Antibody edits against a sorting-domain protein from Emticicia

A phenylalanine on a beta strand, just before a short loop, marks the site this antibody Fv was modelled against. The target is a secretion system C-terminal sorting domain-containing protein from Emticicia sp. TH156, possibly just one domain of it. All structures and binding outcomes here were computed, not measured.

Target: MFRKRHINPANPTNDIIKIITPDKIIKKEIFKTDGALLREVTDDSDTIDIADLPTGLYILRVSTPRSIVSYKVIRQ

Starting design: VH: QVQLQQPGSELVRPGASVKLSCKASGYDIASLFIHWVKQRPGQGLEWIGNILSIFSNINYNEKFKRKATLTVDTSSNTAYMELSSLTSEDSAVYFCTVLIDDYWGQGTSVTVSS VL: DVVMTQTPLSLPVSLGDQASISCRSSQSVQNPDGMTFLHWYLQKPGQSPKLLIYKVSERMSGVPDRFSGSGSGTDFTLKISRVEAEDLGVYFCSQDYSSLATFGGGTKLEIK

Here is the predicted structure of the unmutated complex.
Amino acid sequence: MFRKRHINPANPTNDIIKIITPDKIIKKEIFKTDGALLREVTDDSDTIDIADLPTGLYILRVSTPRSIVSYKVIRQ
Amino acid sequence: QVQLQQPGSELVRPGASVKLSCKASGYDIASLFIHWVKQRPGQGLEWIGNILSIFSNINYNEKFKRKATLTVDTSSNTAYMELSSLTSEDSAVYFCTVLIDDYWGQGTSVTVSS
Amino acid sequence: DVVMTQTPLSLPVSLGDQASISCRSSQSVQNPDGMTFLHWYLQKPGQSPKLLIYKVSERMSGVPDRFSGSGSGTDFTLKISRVEAEDLGVYFCSQDYSSLATFGGGTKLEIK
Repeated sequence: MFRKRHINPANPTNDIIKIITPDKIIKKEIFKTDGALLREVTDDSDTIDIADLPTGLYILRVSTPRSIVSYKVIRQ
Repeated sequence: QVQLQQPGSELVRPGASVKLSCKASGYDIASLFIHWVKQRPGQGLEWIGNILSIFSNINYNEKFKRKATLTVDTSSNTAYMELSSLTSEDSAVYFCTVLIDDYWGQGTSVTVSS
Repeated sequence: DVVMTQTPLSLPVSLGDQASISCRSSQSVQNPDGMTFLHWYLQKPGQSPKLLIYKVSERMSGVPDRFSGSGSGTDFTLKISRVEAEDLGVYFCSQDYSSLATFGGGTKLEIK
């Protein structure tokens, strides 16, 4: 059984994304929309910094012990 | 941990189509980039394409754009690859995989035989 | 497309020998953060590929320390310091920096 997690983007540009979930975070990954992996953070922090990425659409993948969930995020 | 289940073999006739399945368990397949890889007997691996179905992202190797069609059925947590207009050159083992996480199906052996 | 060129195609060795496998990419597979998406897989007969080395040099869990990866730019090497019978199979390098993942042609490790 899979559950979506709430992702609450912190700011619209140059920003740190804050992830809101009741579960322990294992890993956060940023992909281009074509599946290329751009960033991988293997810690339990509830943020990921995308301020230095070019303007555009990205996929944030959040891994917890029970789920992997993908979200669209925008760097403006 | 993702498990990917594929049928062991398919025997098909030239000119026909076949739809290969890849059932995921453990995680929601819609949130994964599911890749498909071809391996002819005694030969290397060829990347066919990938799909991230939650956002309708589908990417193909140019060599396979007119051969393969990738879909996902989220209700059954299953990815599919349809191969069309089959010839003997399509006889191979086809793997589905989540490359970055190193989860691989066991592969489906497709034999195209008259 | 990123072409992965692997040498040798066949590598016969005796048990206990060192083995060395080369992989060259036709262009950089490094992202803006400096991560290099060059990986090594082992495929044993009748099995799916299994990841040994992630991002040039990171051994996957359970992979013995006799396996090591190195390289930079477009030139990469997998070494096995003391080949064991269980190491038999075909080794592939790969890149997945772009969505169009590509693989080397493979190196068959054969034990005499």

Heavy- and light-chain residues carry the prefixes H: and L:, and target residues carry none. Numbering is sequential along each chain rather than by an antibody scheme. That phenylalanine, F31, lay against H:F33 and H:I100 in the starting design, which was the first working design.

Mutant 1. L:S99A removed the hydroxyl from a CDR-L3 serine that rested against the target's loop residue D34. Predicted affinity was essentially unchanged, and the serine stayed. The alanine only grazed D34 and A36, while H:F33 picked up a contact with T33. The hydroxyl apparently contributed little in this design.

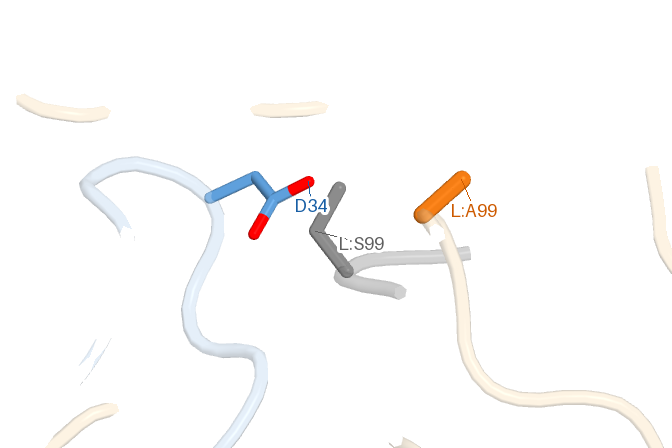
L:S99A beside D34, with the old binder laid onto the new pose, the old side chain gray, the new one orange and target residues blue. The close-ups each come from a single predicted structure, whose polar contacts are dashed; the text goes by what most predictions agree on, which may be fewer bonds.

Mutant 2. H:F55M replaced a CDR-H2 ring that lay across I59, S70, Y71 and K72. The mutant had lower predicted affinity and was set aside. Methionine reached L57 and kept I59 and K72, but let go of S70 and Y71. Elsewhere, H:S31 lost its contact with V69 and its hydrogen bond to the S70 backbone, and H:D101 lost its salt bridge to K27. A flat ring probably covers these strands better than a thin, flexible chain.

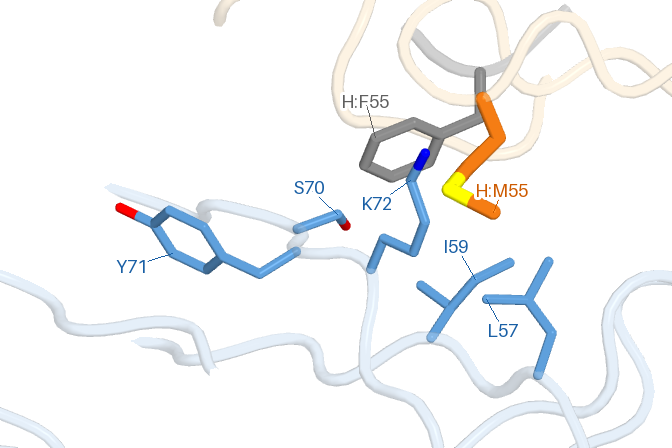
H:F55M with L57, I59, S70, Y71 and K72.

Mutant 3. L:D33F changed a CDR-L1 aspartate that formed a salt bridge with R39 but also sat near the like charge of D52. Predicted affinity rose, and this became the working design. The phenylalanine packed against D52 and L53, and L:M35 gained a contact with E40. Relief from repulsion, together with new nonpolar contact, seems to have outweighed the lost salt bridge.

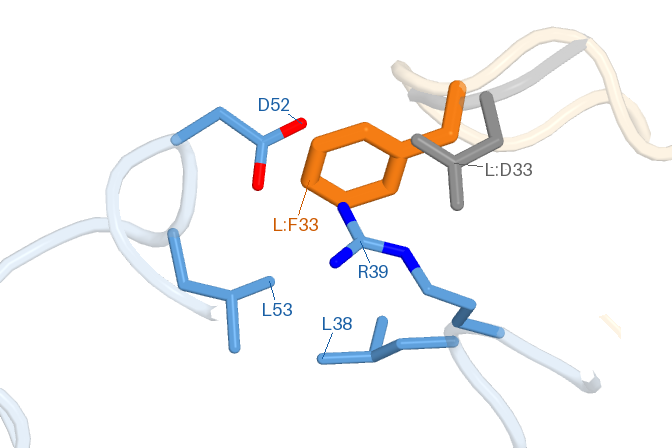
L:D33F with L38, R39, D52 and L53.

Mutant 4. H:F55M was tried on the new background, where the ring still covered I59, S70, Y71 and K72. Again predicted affinity was lower, so the phenylalanine stayed. Methionine made the same exchange of S70 and Y71 for L57. H:I54 now touched S70, and a hydrogen bond from L:S99 to D34 disappeared. Because the distant changes differed between the two attempts, the missing ring is the likelier common cause.

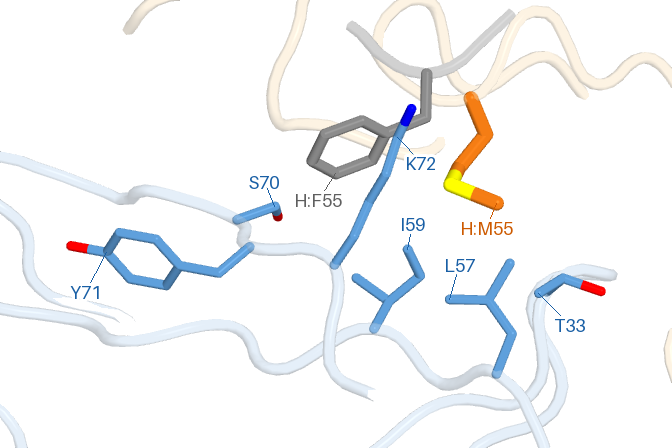
H:F55M with T33, L57, I59, S70, Y71 and K72.

Mutant 5. L:Y54F took the hydroxyl off a framework tyrosine that both packed against E40 and hydrogen-bonded to it. This lowered predicted affinity and was not kept. The remaining ring only brushed L37 and E40. L:M35 also came away from E40, and H:S31 lost its hydrogen bond to the S70 backbone. The hydroxyl probably helped hold the light chain against the glutamate.

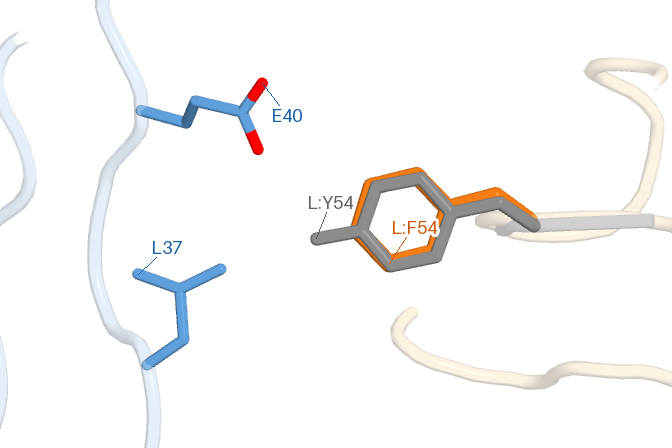
L:Y54F with L37 and E40.

Mutant 6. H:G26E added an acidic side chain in CDR-H1, where the glycine had only a glancing contact with F2. Predicted affinity held about level, leaving the working design as it was. The glutamate came near R66 without forming a salt bridge, and L:F33 gained a contact with L38. This position may be too peripheral for the charge to matter.

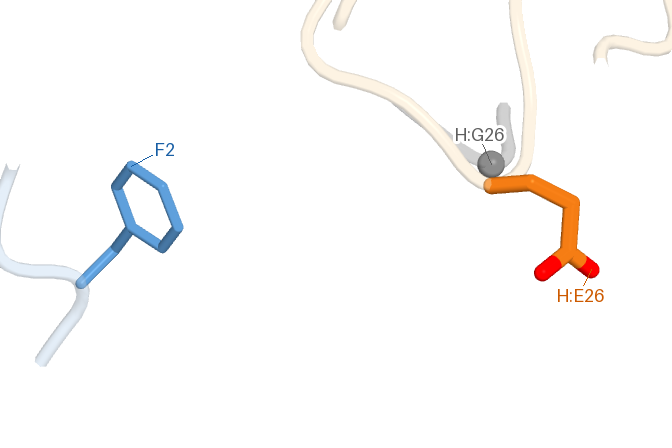
H:G26E with F2.

Mutant 7. H:S31Y put a large ring in place of a CDR-H1 serine. The serine touched V69 and paired with S70 both ways, its backbone hydrogen-bonding to S70 and its side chain to the S70 backbone. Predicted affinity was far lower, and the edit was dropped. No reliable pose emerged, so the new contacts are unknown. A rigid, bulky ring may not fit where the loop approaches the strand so closely.

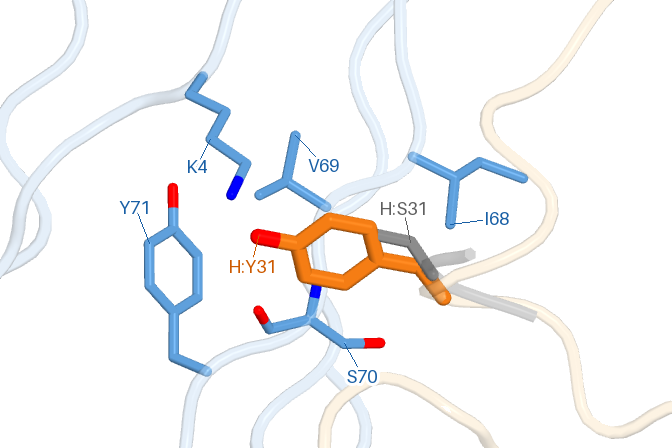
H:S31Y laid onto the earlier design's pose, with K4, I68, V69, S70 and Y71.

Mutant 8. H:D101Y replaced the CDR-H3 aspartate that formed salt bridges with K27 and R61, close to the like-charged E29. A steep fall in predicted affinity ruled it out. The complex could not be modelled with confidence. Tyrosine both removed the charge and added bulk, and either could have been responsible.

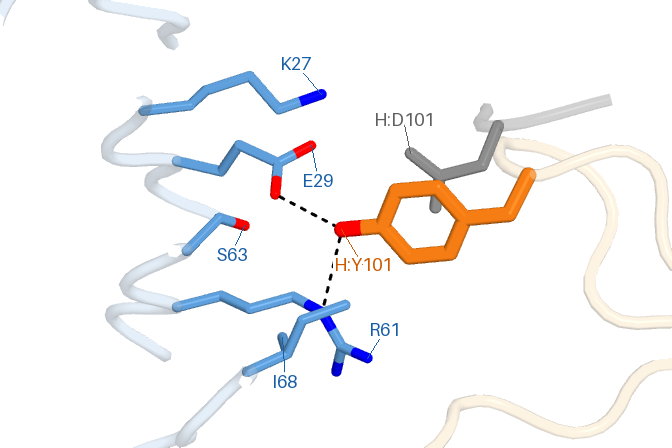
H:D101Y with K27, E29, R61, S63 and I68.

Mutant 9. H:D101Q exchanged the same partner of K27 and R61 for a neutral amide, much closer to it in size. Predicted affinity was again far lower, and the aspartate stayed. This mutant had no dependable pose either. Taken together, the two results suggest that the paired basic residues need a negative charge opposite them, despite E29 nearby.

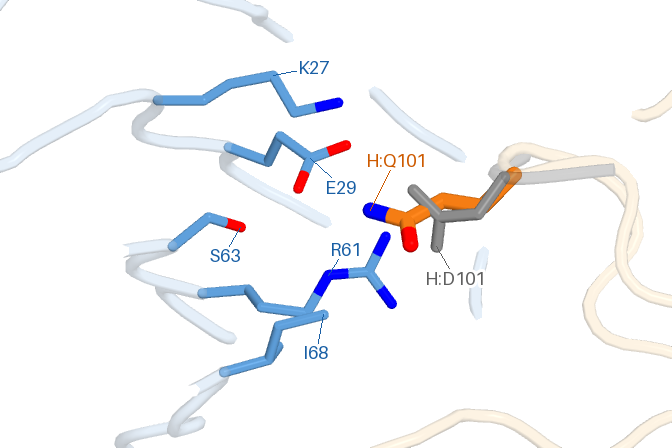
H:D101Q with K27, E29, R61, S63 and I68.

Mutant 10. L:S98G removed the side chain of a CDR-L3 serine that only skimmed A36. The edit gave lower predicted affinity and was discarded. Glycine skimmed A36 too, while H:Y27 gained a contact with R66 and L:S99 lost its hydrogen bond to D34. These small shifts do not clearly explain the result, though glycine may have loosened the loop.

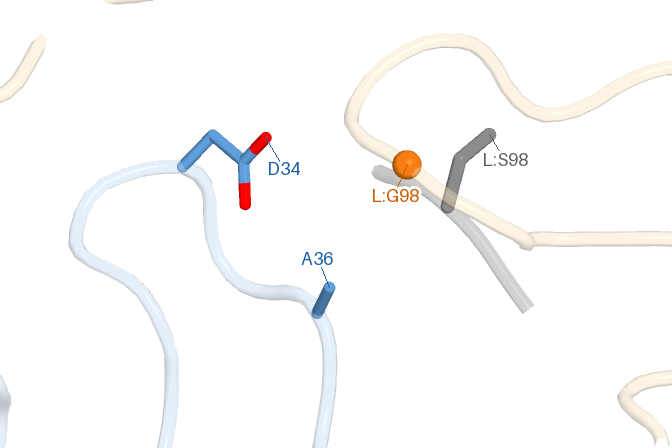
L:S98G with D34 and A36.

Mutant 11. H:N57I swapped a CDR-H2 asparagine, hydrogen-bonded to the T33 backbone, for a branched hydrophobic residue. Predicted affinity was higher, and the edit joined L:D33F in the working design. Isoleucine packed against T33 and I59, and H:N59 took over the bond to the T33 backbone. The binder thus seems to have gained nonpolar contact while keeping that backbone satisfied. The bond from L:S99 to D34 was lost here too, so it was evidently dispensable.

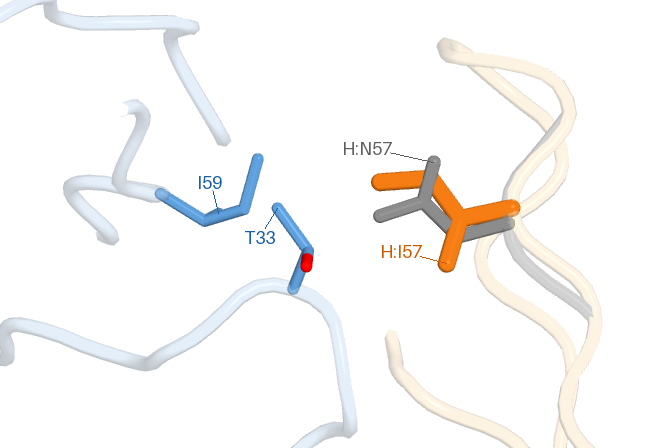
H:N57I with T33 and I59.

Mutant 12. L:M35E introduced a carboxylate in CDR-L1, where methionine lay against E40. Predicted affinity came out far lower, and the methionine was retained. The glutamate made only faint contact with L38, R39 and E40. L:F33 gained a contact with R39, and H:S31 lost its bond to the S70 backbone. Repulsion from E40 is a likely cause, with no salt bridge to R39 to compensate.

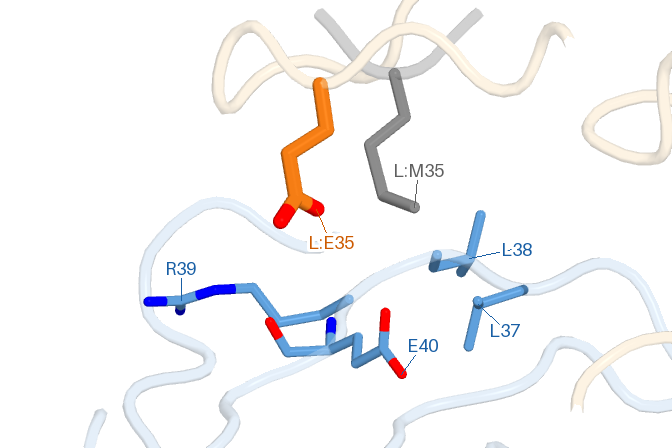
L:M35E with L37, L38, R39 and E40.

Mutant 13. H:S31Q lengthened the residue that touched V69 and hydrogen-bonded with S70. The result was higher predicted affinity, and the glutamine was carried forward. It preserved the V69 contact and the pairing with S70, and also packed against I68. Unlike tyrosine, a slender, flexible side chain could apparently lie along the strand while still offering a polar group to its backbone.

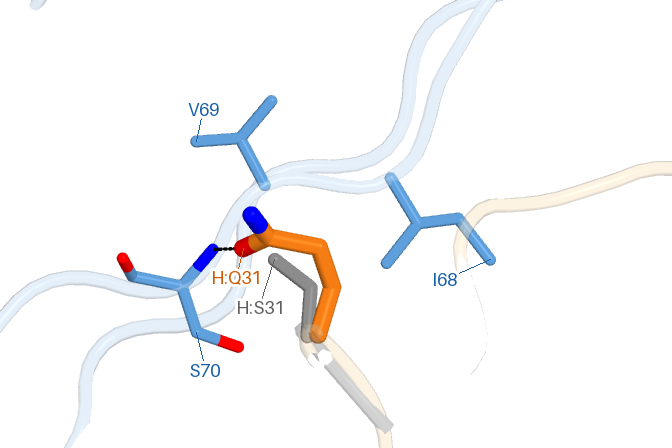
H:S31Q with I68, V69 and S70.

Mutant 14. L:M35L put a branched side chain in place of the methionine, which by now packed against both R39 and E40. Predicted affinity hardly moved, and the working design was unchanged. Leucine only lightly touched L38 and R39. Since this packing could be lost at little cost, the earlier glutamate probably suffered mainly from its charge.

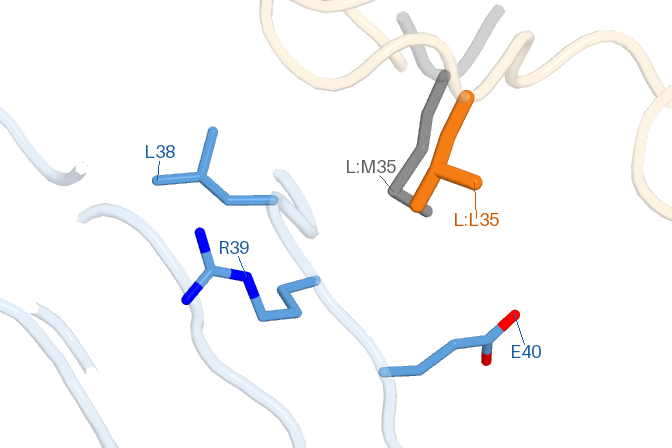
L:M35L with L38, R39 and E40.

Mutant 15. L:D96E lengthened a CDR-L3 aspartate that had no consistent contact with the target. Predicted affinity dropped, so the aspartate remained. The glutamate just reached L37, and L:F33 gained a contact with R39. The contacts offer no clear explanation.

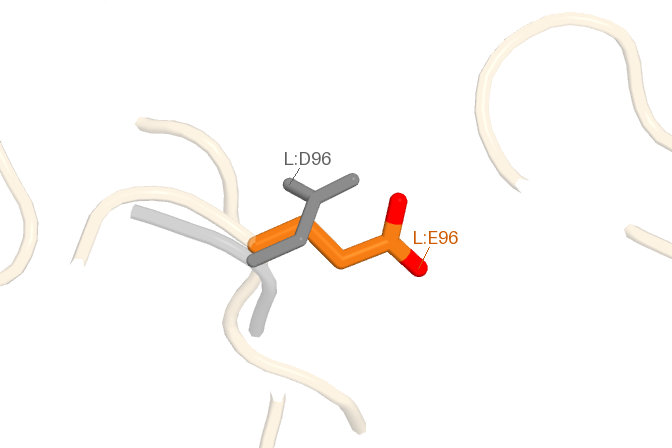
L:D96E, with no target residue close enough to be drawn.

The best design overall was mutant 13, carrying L:D33F, H:N57I and H:S31Q. Its predicted affinity was far higher than that of the starting design, and its interface was modelled with confidence.

Final design: VH: QVQLQQPGSELVRPGASVKLSCKASGYDIAQLFIHWVKQRPGQGLEWIGNILSIFSIINYNEKFKRKATLTVDTSSNTAYMELSSLTSEDSAVYFCTVLIDDYWGQGTSVTVSS VL: DVVMTQTPLSLPVSLGDQASISCRSSQSVQNPFGMTFLHWYLQKPGQSPKLLIYKVSERMSGVPDRFSGSGSGTDFTLKISRVEAEDLGVYFCSQDYSSLATFGGGTKLEIK

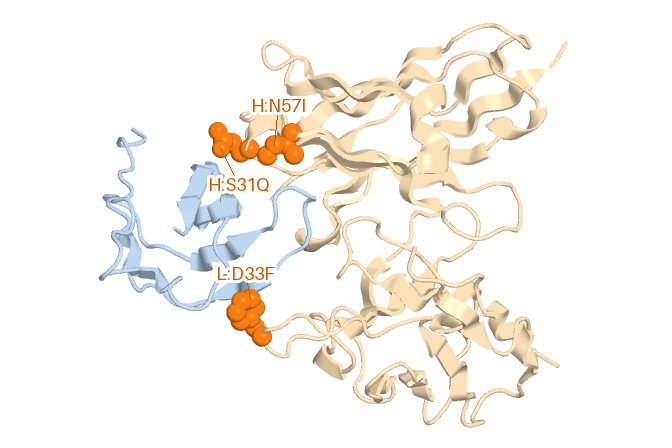
The final complex, with the target pale blue, the binder pale orange and the side chains that differ from the start as orange spheres.

For this target, the predictions favor an aspartate at H:101 facing K27 and R61, an aromatic ring at H:55 across I59 and S70 to K72, and a tyrosine at L:54 hydrogen-bonding to E40. They favor hydrophobic side chains at L:33, against D52 and L53, and at H:57, against T33 and I59, with a flexible polar residue such as glutamine at H:31 pairing with S70. H:F33 and H:I100 on F31, L:F37 on L37 and the salt bridge from L:K55 to E40 also remained in the final interface, but were never tested by an edit.

The predictions argue against acidic residues at L:33 and L:35, near D52 and E40, against a bulky ring at H:31, and against neutralizing H:101. They also favor leaving L:D96 and L:S98 alone, even though neither made much contact with the target.